Engineer: The target is an Mga helix-turn-helix domain-containing protein from Bacillota: MQAQNFMRVEEVAQELGISKSHAYKVIHKLNAELREKGYLTISGRVNRNFFMEKFCYGKTGKED

The starting antibody Fv is: VH: QVQLVESGGVVVQPGGSLRLSCAASGFTFSDYHMHWVRQAPGKGLEWVSLILDGDNIKHYSDSVKGRFTISRDNSKNSLYLQMNSLRTEDTALYYCAKESDSDSSSITLDAWGQGTLVTVSS VL: QSVLTQPPSASGTPGQRVTISCSGSSANIGRYYVNWYQHLPGTAPKLLIYSASSRPSGVPDRFSGSKSGTSASLAISGLQSEDEADYYCAAIYNSDTYVFGGGTKLTVL

The predicted pose of the binder on its target:
């Protein structure tokens, strides 16, 4: 299946190397920003493209 | 076999309090979001509340917000609904429901209990 | 009234095809998938259709779902007496909550 439009907390935790509890806090913060921009969200999940843009493994999207 | 068994439904007076329980088995309870749904006599299904699987993020319908609190104890495979300031319109059969993890773009309630009856009456 | 609007009743005879509609808005069906639930009196509700058109294991293929714009439809072909039940559509509402339609009582004549 093409990657789903939303990431569940387990995928977020794995991508960031953090606990499920911390991943939920990350998801909550990102969804608050998306709601301010007028995008639809689903509680406990995050839009995949937005997540990747924010956490696009810094060494691949921006050279430091 | 997924099984959800609700309990705690009784007759209570308006303004009273009651705590419902739901015992879960046949799946890894801590991996799934859980819901309460109710049906008043002669009415349709009404979604009441959800709780996510591990962060205690909770959401409520407007009809119960501020009066009901959903909670869970993953070590006991149990879901709870604390109902305060009960009103006659809260009279209903209360169902516990499990959310599927197979569809990330929707809320899908793929297993339900048989319900526990709450009657709010003088 | 319900955010998701269903006809309060529907009927058919055995062998017929019956369609139950669900009308919503851009706040729910227009943006999120719709699910369908069957509720036989005296039993627990049962998931019938998820993601607009998918059937869980154990649901006969004579049940089908579709979605167009802000509306969804459940079709039951080859109607049988055991299909007599209440049917509910449901969808996410405003990101954080869930709503059911008002329900449709299906009578098999």

How does it sit?

Analyst: Every structure and change in binding here comes from computation, not measurement. Numbering is sequential along each chain; HC and LC mark heavy- and light-chain residues, and unmarked ones are the target's. CDR-H2 meets helical Lys20 and Tyr24, CDR-H3 lies against loop residues including Gln4, Arg8 and Arg45, and the LC covers Leu40 through Ser43.

Engineer: What about glycine in place of HC Ser106 and phenylalanine in place of LC Ser95?

Analyst: That is expected to hurt. In the parent, HC Ser106's backbone hydrogen-bonds to Arg45, and LC Ser95 bonds to Thr41 and Ser43. The variant has no reliable pose, but glycine may loosen CDR-H3, and phenylalanine lacks serine's hydroxyl.

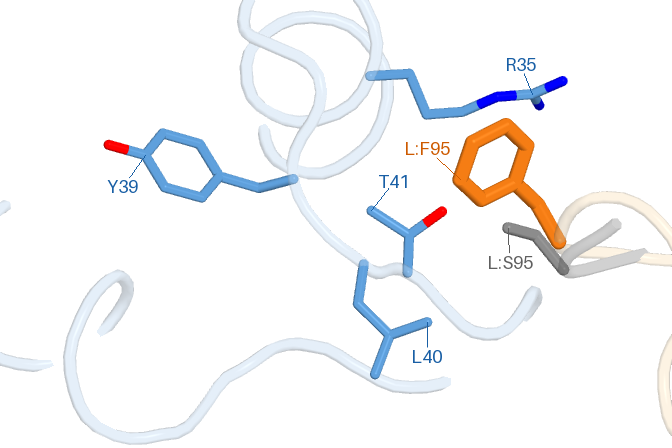
Phenylalanine (orange) in place of LC Ser95 (gray), with target Leu40 and Thr41 (blue). Here and below, any dashes link polar atoms that lie close in one sampled model; the text follows the consensus of the predictions, so the two can differ.

Engineer: Glutamine in place of HC Asp31 and tyrosine in place of HC Ile57?

Analyst: They are predicted to destabilize the complex. HC Asp31 has no steady contact, while HC Ile57 rests against Tyr24. A bulky ring might crowd that spot, though the new arrangement is uncertain.

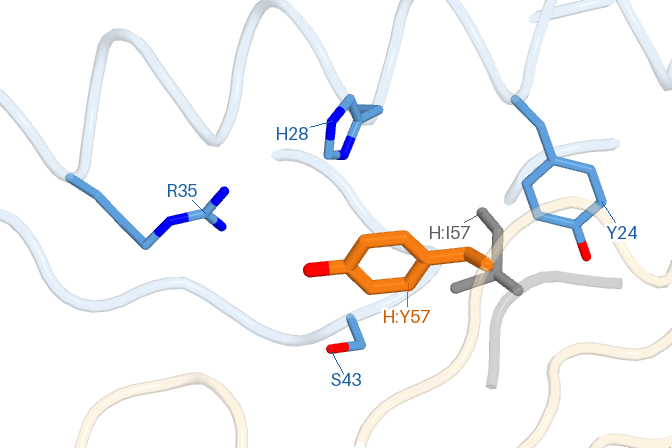
Tyrosine in place of HC Ile57, with target Tyr24 and His28.

Engineer: Threonine in place of HC Glu99, glycine in place of HC Ile107 and phenylalanine in place of LC Tyr32?

Analyst: This variant is expected to hurt badly. It removes the charge that pairs HC Glu99 with Arg45, and the hydroxyl of LC Tyr32, which bonds to Thr41's backbone. HC Ile107 only grazes Arg45. Without a dependable structure, either polar loss is a plausible cause.

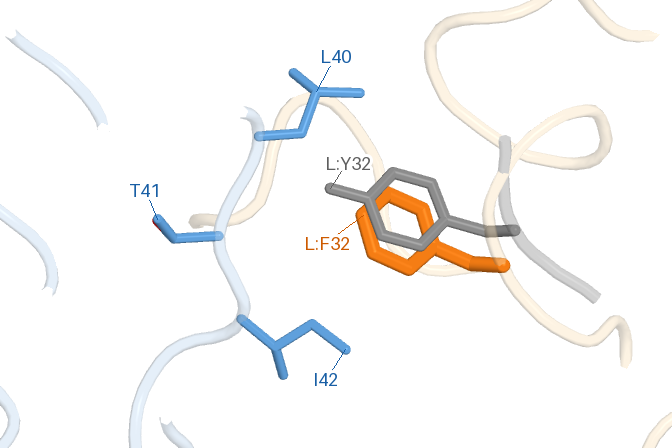
Phenylalanine in place of LC Tyr32, with target Leu40, Thr41 and Ile42.

Engineer: Threonine in place of HC His59, with glycine in place of HC Ser105?

Analyst: Destabilization is predicted. HC His59 touches and hydrogen-bonds to Ser43, which threonine may be too short to reach. HC Ser105 merely brushes Phe6, Ile42 and Arg45. Where the replacements settle is unclear.

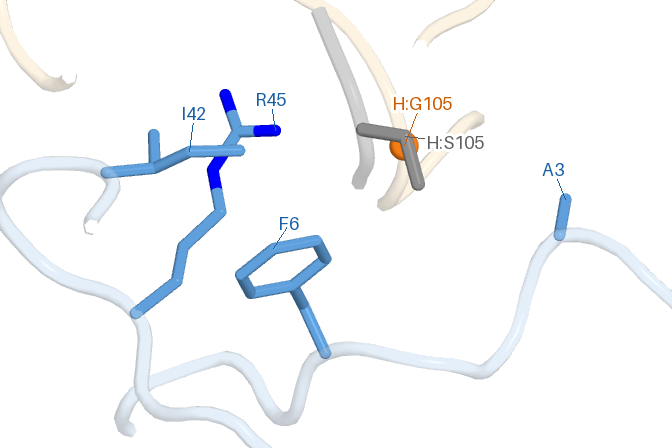
Glycine in place of HC Ser105, with target Phe6, Ile42 and Arg45.

Engineer: Arginine in place of HC Ser104, threonine in place of HC Ile107 and valine in place of LC Ile92?

Analyst: These are predicted to destabilize the complex greatly. HC Ser104 nestles among Gln4, Phe6 and Arg8, and its backbone bonds to Arg45, so another arginine could be repelled. Valine may thin LC Ile92's packing against Ile42. No trustworthy pose confirms either idea.

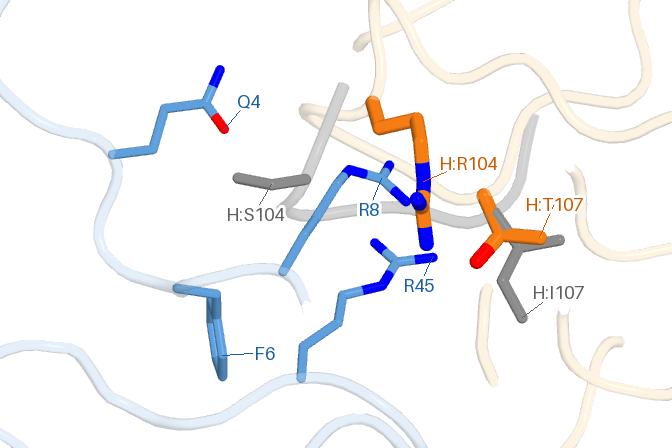
Arginine in place of HC Ser104 and threonine in place of HC Ile107, overlaid on the parent's pose with target Arg8 and Arg45.

Engineer: Valine in place of HC Leu52, tyrosine in place of HC Asp53 and asparagine in place of LC Ser95?

Analyst: The combination is expected to hurt. HC Leu52 and HC Asp53 both contact Tyr24, and the aspartate forms a salt bridge with Lys20 that tyrosine cannot. Asparagine might also disturb the bonds to Thr41, although the geometry is unresolved.

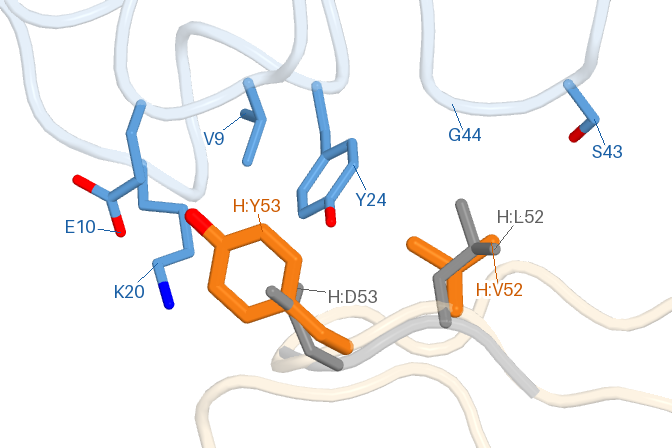
Tyrosine in place of HC Asp53 and valine in place of HC Leu52, overlaid on the parent's pose with target Lys20 and Tyr24.

Engineer: Methionine in place of HC Leu52, valine in place of HC Glu99 and arginine in place of HC Ser106?

Analyst: Severe destabilization is predicted. The variant cannot be placed confidently, but Arg45 loses its acidic partner and may face a positive charge instead. Methionine's effect on Tyr24 packing is unknown.

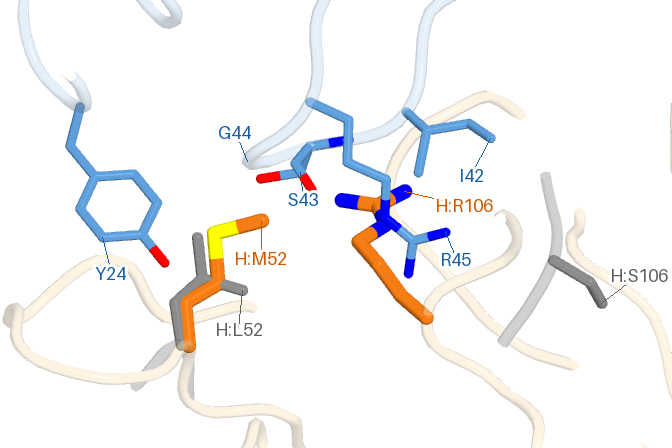
Arginine in place of HC Ser106 and methionine in place of HC Leu52, overlaid on the parent's pose with target Tyr24 and Arg45.

Engineer: Isoleucine in place of HC Ser30, glutamate in place of HC Asp53 and glutamine in place of HC Ser104?

Analyst: They are expected to hurt. HC Ser30 hardly reaches Lys20. Glutamate keeps the charge facing that lysine, but both it and glutamine lengthen closely fitted side chains. With the pose uncertain, crowding is only an inference.

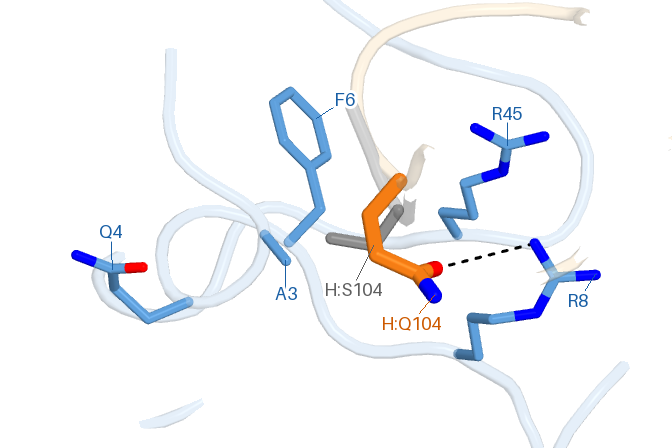
Glutamine in place of HC Ser104, with target Gln4, Phe6 and Arg8.

Engineer: Glycine in place of HC Asp31, tyrosine in place of HC Ser105 and arginine in place of LC Ser95?

Analyst: This is predicted to destabilize the complex sharply. Two small serines, near Phe6 and Thr41 respectively, become large residues that may not fit. No clear binding arrangement emerges.

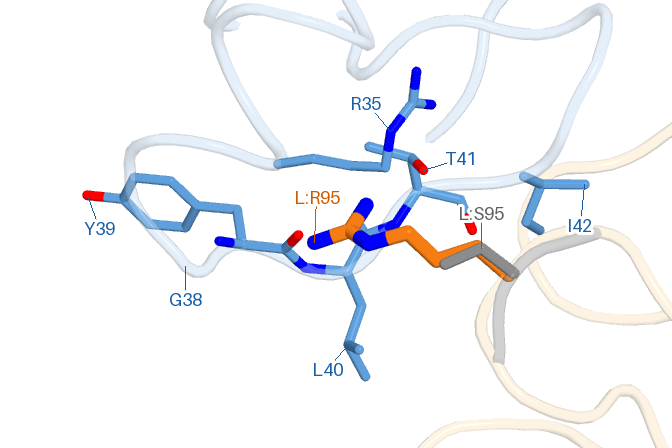
Arginine in place of LC Ser95, overlaid on the parent's pose with target Arg35 and Thr41.

Engineer: Asparagine in place of HC Asp53 and aspartate in place of HC Ser104?

Analyst: The pair is expected to hurt. Asparagine gives up the Lys20 salt bridge. An acid near Arg8 and Arg45 looks attractive, yet any benefit appears insufficient, and its placement is doubtful.

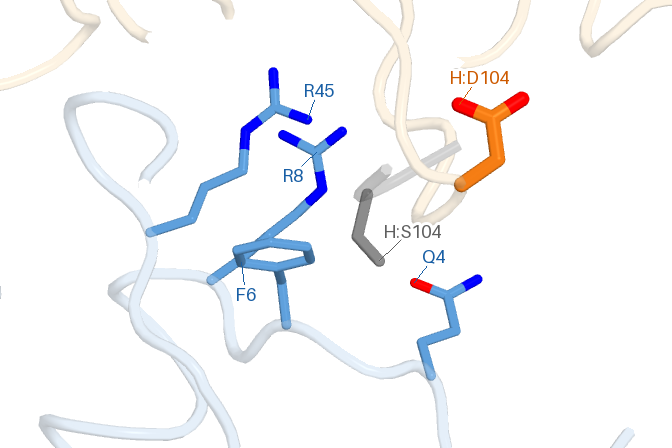
Aspartate in place of HC Ser104, overlaid on the parent's pose with target Arg8 and Arg45.

Engineer: Tyrosine in place of HC Ser104, valine in place of HC Ile107 and aspartate in place of LC Ser95?

Analyst: The prediction is strong destabilization. Tyrosine may overfill the space by Gln4 and Phe6, and aspartate's side chain cannot donate a hydrogen bond to Thr41 as serine's can. The new contacts remain undetermined.

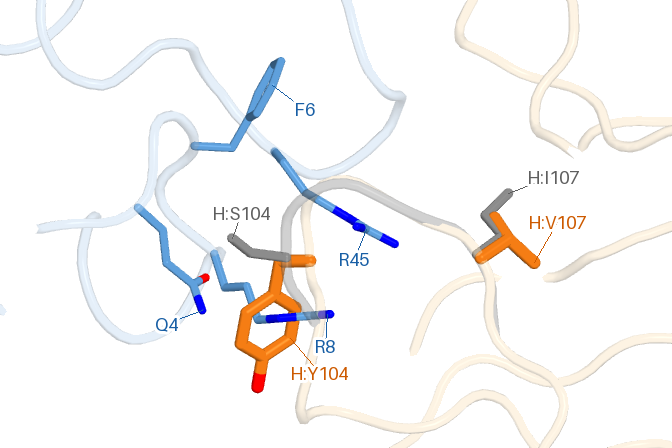
Tyrosine in place of HC Ser104 and valine in place of HC Ile107, overlaid on the parent's pose with target Phe6 and Arg45.

Engineer: Serine in place of HC Asp55, and phenylalanine in place of both HC Ser104 and HC Ser106?

Analyst: That is expected to hurt greatly. HC Asp55 leans on Tyr24, and both original serines hold Arg45 through their backbones. Two rings could distort that loop, though no firm structure shows it.

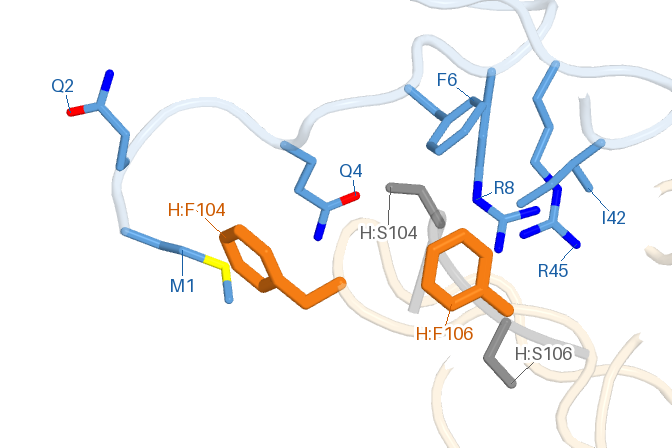
Phenylalanine in place of HC Ser104 and HC Ser106, overlaid on the parent's pose with target Phe6 and Arg45.

Engineer: Phenylalanine in place of HC Leu52, aspartate in place of HC Ser100 and arginine in place of LC Tyr32?

Analyst: These are predicted to destabilize the complex heavily. LC Tyr32 lies against Leu40 and Ile42, a hydrophobic patch probably ill-suited to arginine. Phenylalanine may crowd Tyr24, while HC Ser100 only skims Arg8. The pose is too uncertain to say more.

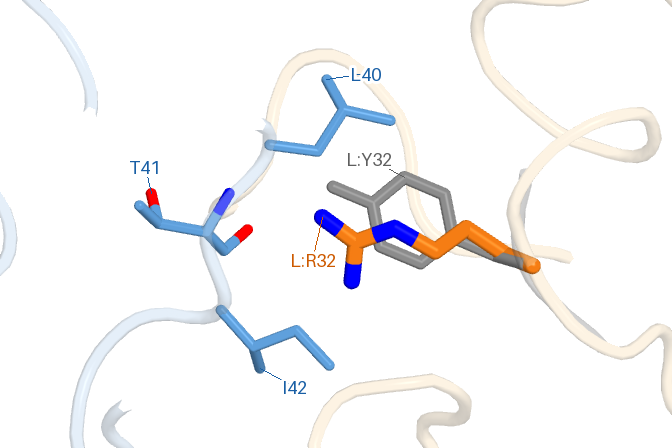
Arginine in place of LC Tyr32, overlaid on the parent's pose with target Leu40 and Ile42.

Engineer: Leucine in place of HC Ser100 and histidine in place of LC Ser95?

Analyst: They are expected to hurt a great deal. Leucine brings a nonpolar group near charged Arg8, and histidine may break the bonds to Thr41. Neither can be positioned reliably.

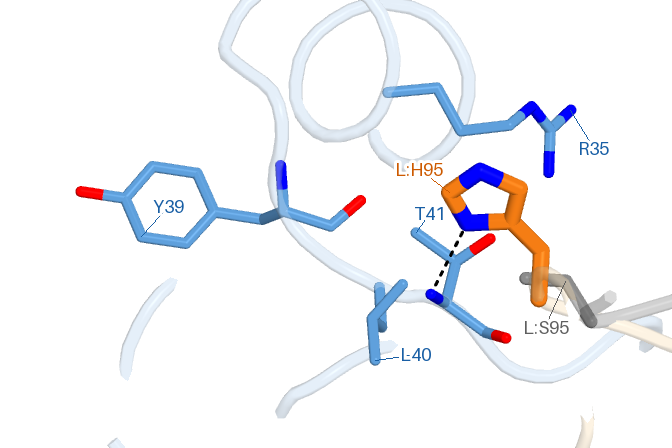
Histidine in place of LC Ser95, with target Leu40 and Thr41.

Engineer: Asparagine in place of HC Ser105 and serine in place of LC Ala52?

Analyst: This variant is predicted to stabilize the complex greatly and becomes the parent. Where serine made glancing contacts, HC Asn105 packs against Gln4 and hydrogen-bonds to the backbones of Asn5 and Phe6. An amide both donates and accepts such bonds, which suits an exposed loop. LC Tyr33 also gains a bond to Gln2. LC position 52 has no steady contact before or after, so asparagine is the likelier contributor, though it is not tested alone.

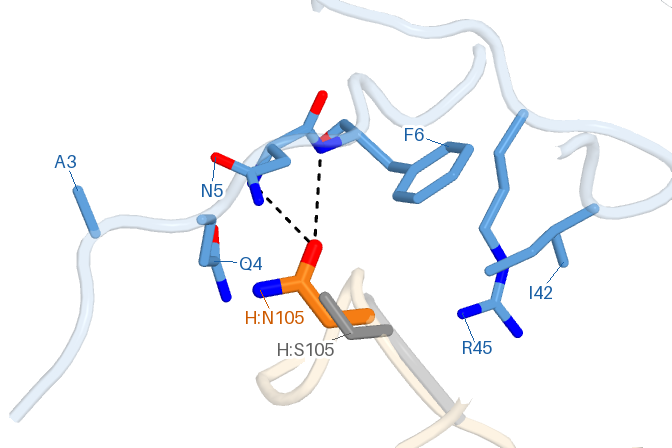
Asparagine in place of HC Ser105, with target Gln4, Asn5 and Phe6.

Engineer: Serine in place of HC Tyr32, glutamate in place of HC Asp101 and phenylalanine in place of LC Arg31?

Analyst: Together they are expected to help, and all carry forward. LC Phe31, in CDR-L1, keeps arginine's contact with Leu40 and adds Phe6, plausibly burying more hydrophobic surface. HC position 32 still lacks a steady contact, and HC position 101 still grazes Arg8. The gain comes despite HC Asp31 now approaching like-charged Glu10.

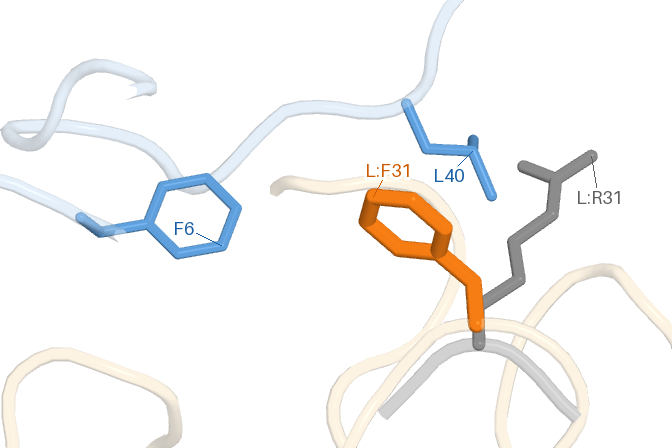
Phenylalanine in place of LC Arg31, with target Phe6 and Leu40.

Engineer: Isoleucine in place of HC Asp53, threonine in place of HC Ser102 and leucine in place of HC Ile107?

Analyst: Major destabilization is predicted, so the parent stays. HC Ile53 packs against Val9 and Tyr24 and avoids repelling Glu10, but forfeits the Lys20 salt bridge and Tyr24 hydrogen bond. HC His33 loses its bond to Arg8, and HC Asp55 its contacts with Ser21 and Tyr24. Those losses seem to outweigh a new bridge from HC Asp31 to Lys20. The other two mutated residues remain peripheral.

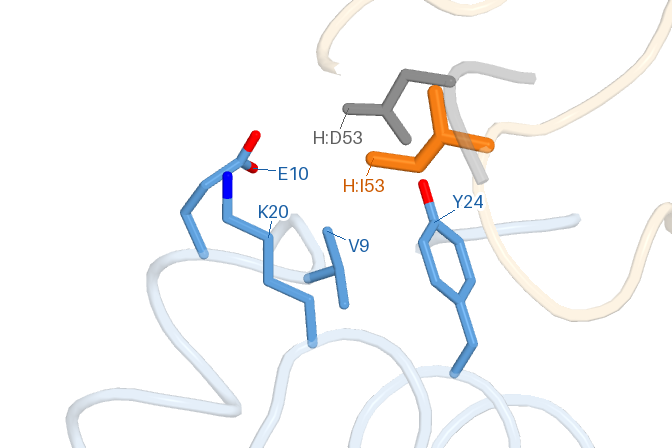
Isoleucine in place of HC Asp53, with target Val9, Lys20 and Tyr24.

Engineer: Lysine in place of HC Gly54, asparagine in place of HC Ser100 and threonine in place of LC Ser54?

Analyst: This set is predicted to stabilize the complex and is kept. Glycine scarcely met Tyr24, whereas HC Lys54 lies against Lys20, presumably through its hydrocarbon stem. HC Asn100 turns a faint Arg8 contact into a hydrogen bond from its own backbone, while LC position 54 stays unengaged. Elsewhere, LC Asp96 gains a salt bridge with Arg35 and LC Phe31 reaches Gln2, although HC His33 loses its Arg8 bond and HC Asp55 its hold on Ser21 and Tyr24. No single mutation can take the credit.

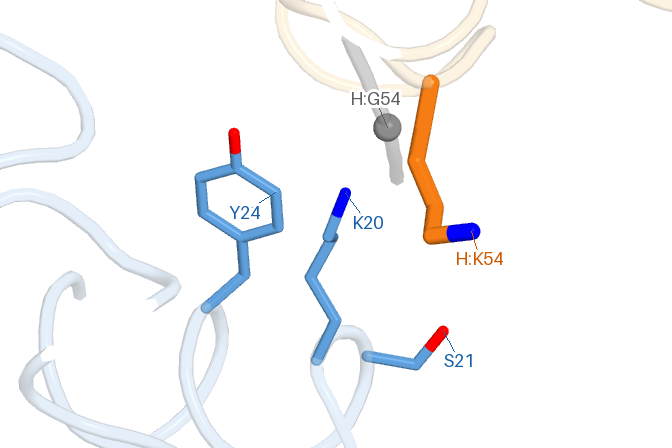
Lysine in place of HC Gly54, with target Lys20, Ser21 and Tyr24.

Engineer: Which design is best overall?

Analyst: That last variant, predicted to bind far better than the start, with a confidently modelled interface: VH: QVQLVESGGVVVQPGGSLRLSCAASGFTFSDSHMHWVRQAPGKGLEWVSLILDKDNIKHYSDSVKGRFTISRDNSKNSLYLQMNSLRTEDTALYYCAKENESDSNSITLDAWGQGTLVTVSS VL: QSVLTQPPSASGTPGQRVTISCSGSSANIGFYYVNWYQHLPGTAPKLLIYSSSTRPSGVPDRFSGSKSGTSASLAISGLQSEDEADYYCAAIYNSDTYVFGGGTKLTVL

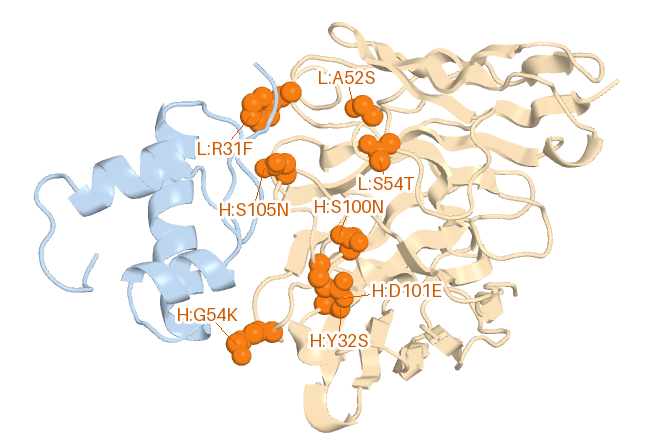
The final complex, with the target pale blue, the binder pale orange and mutated side chains as orange spheres.

Engineer: What does this target want from a binder?

Analyst: The predictions favor acids at HC Asp53 for Lys20, HC Glu99 for Arg8 and Arg45, and LC Asp96 for Arg35. They favor hydrophobic packing from HC Leu52 and HC Ile57 on Tyr24, and from LC Phe31, LC Tyr32 and LC Ile92 around Leu40 and Ile42, with LC Phe31 also covering the target's N-terminus. The target's loops suit compact hydrogen-bonding partners: HC Asn105, HC His59 and LC Ser95.

They disfavor removing the HC acids at 53 and 99, enlarging LC Ser95, or adding bulk at HC Ser104 and HC Ser106, whose backbones hold Arg45. Since the mutations all come in combinations, each preference is an inference.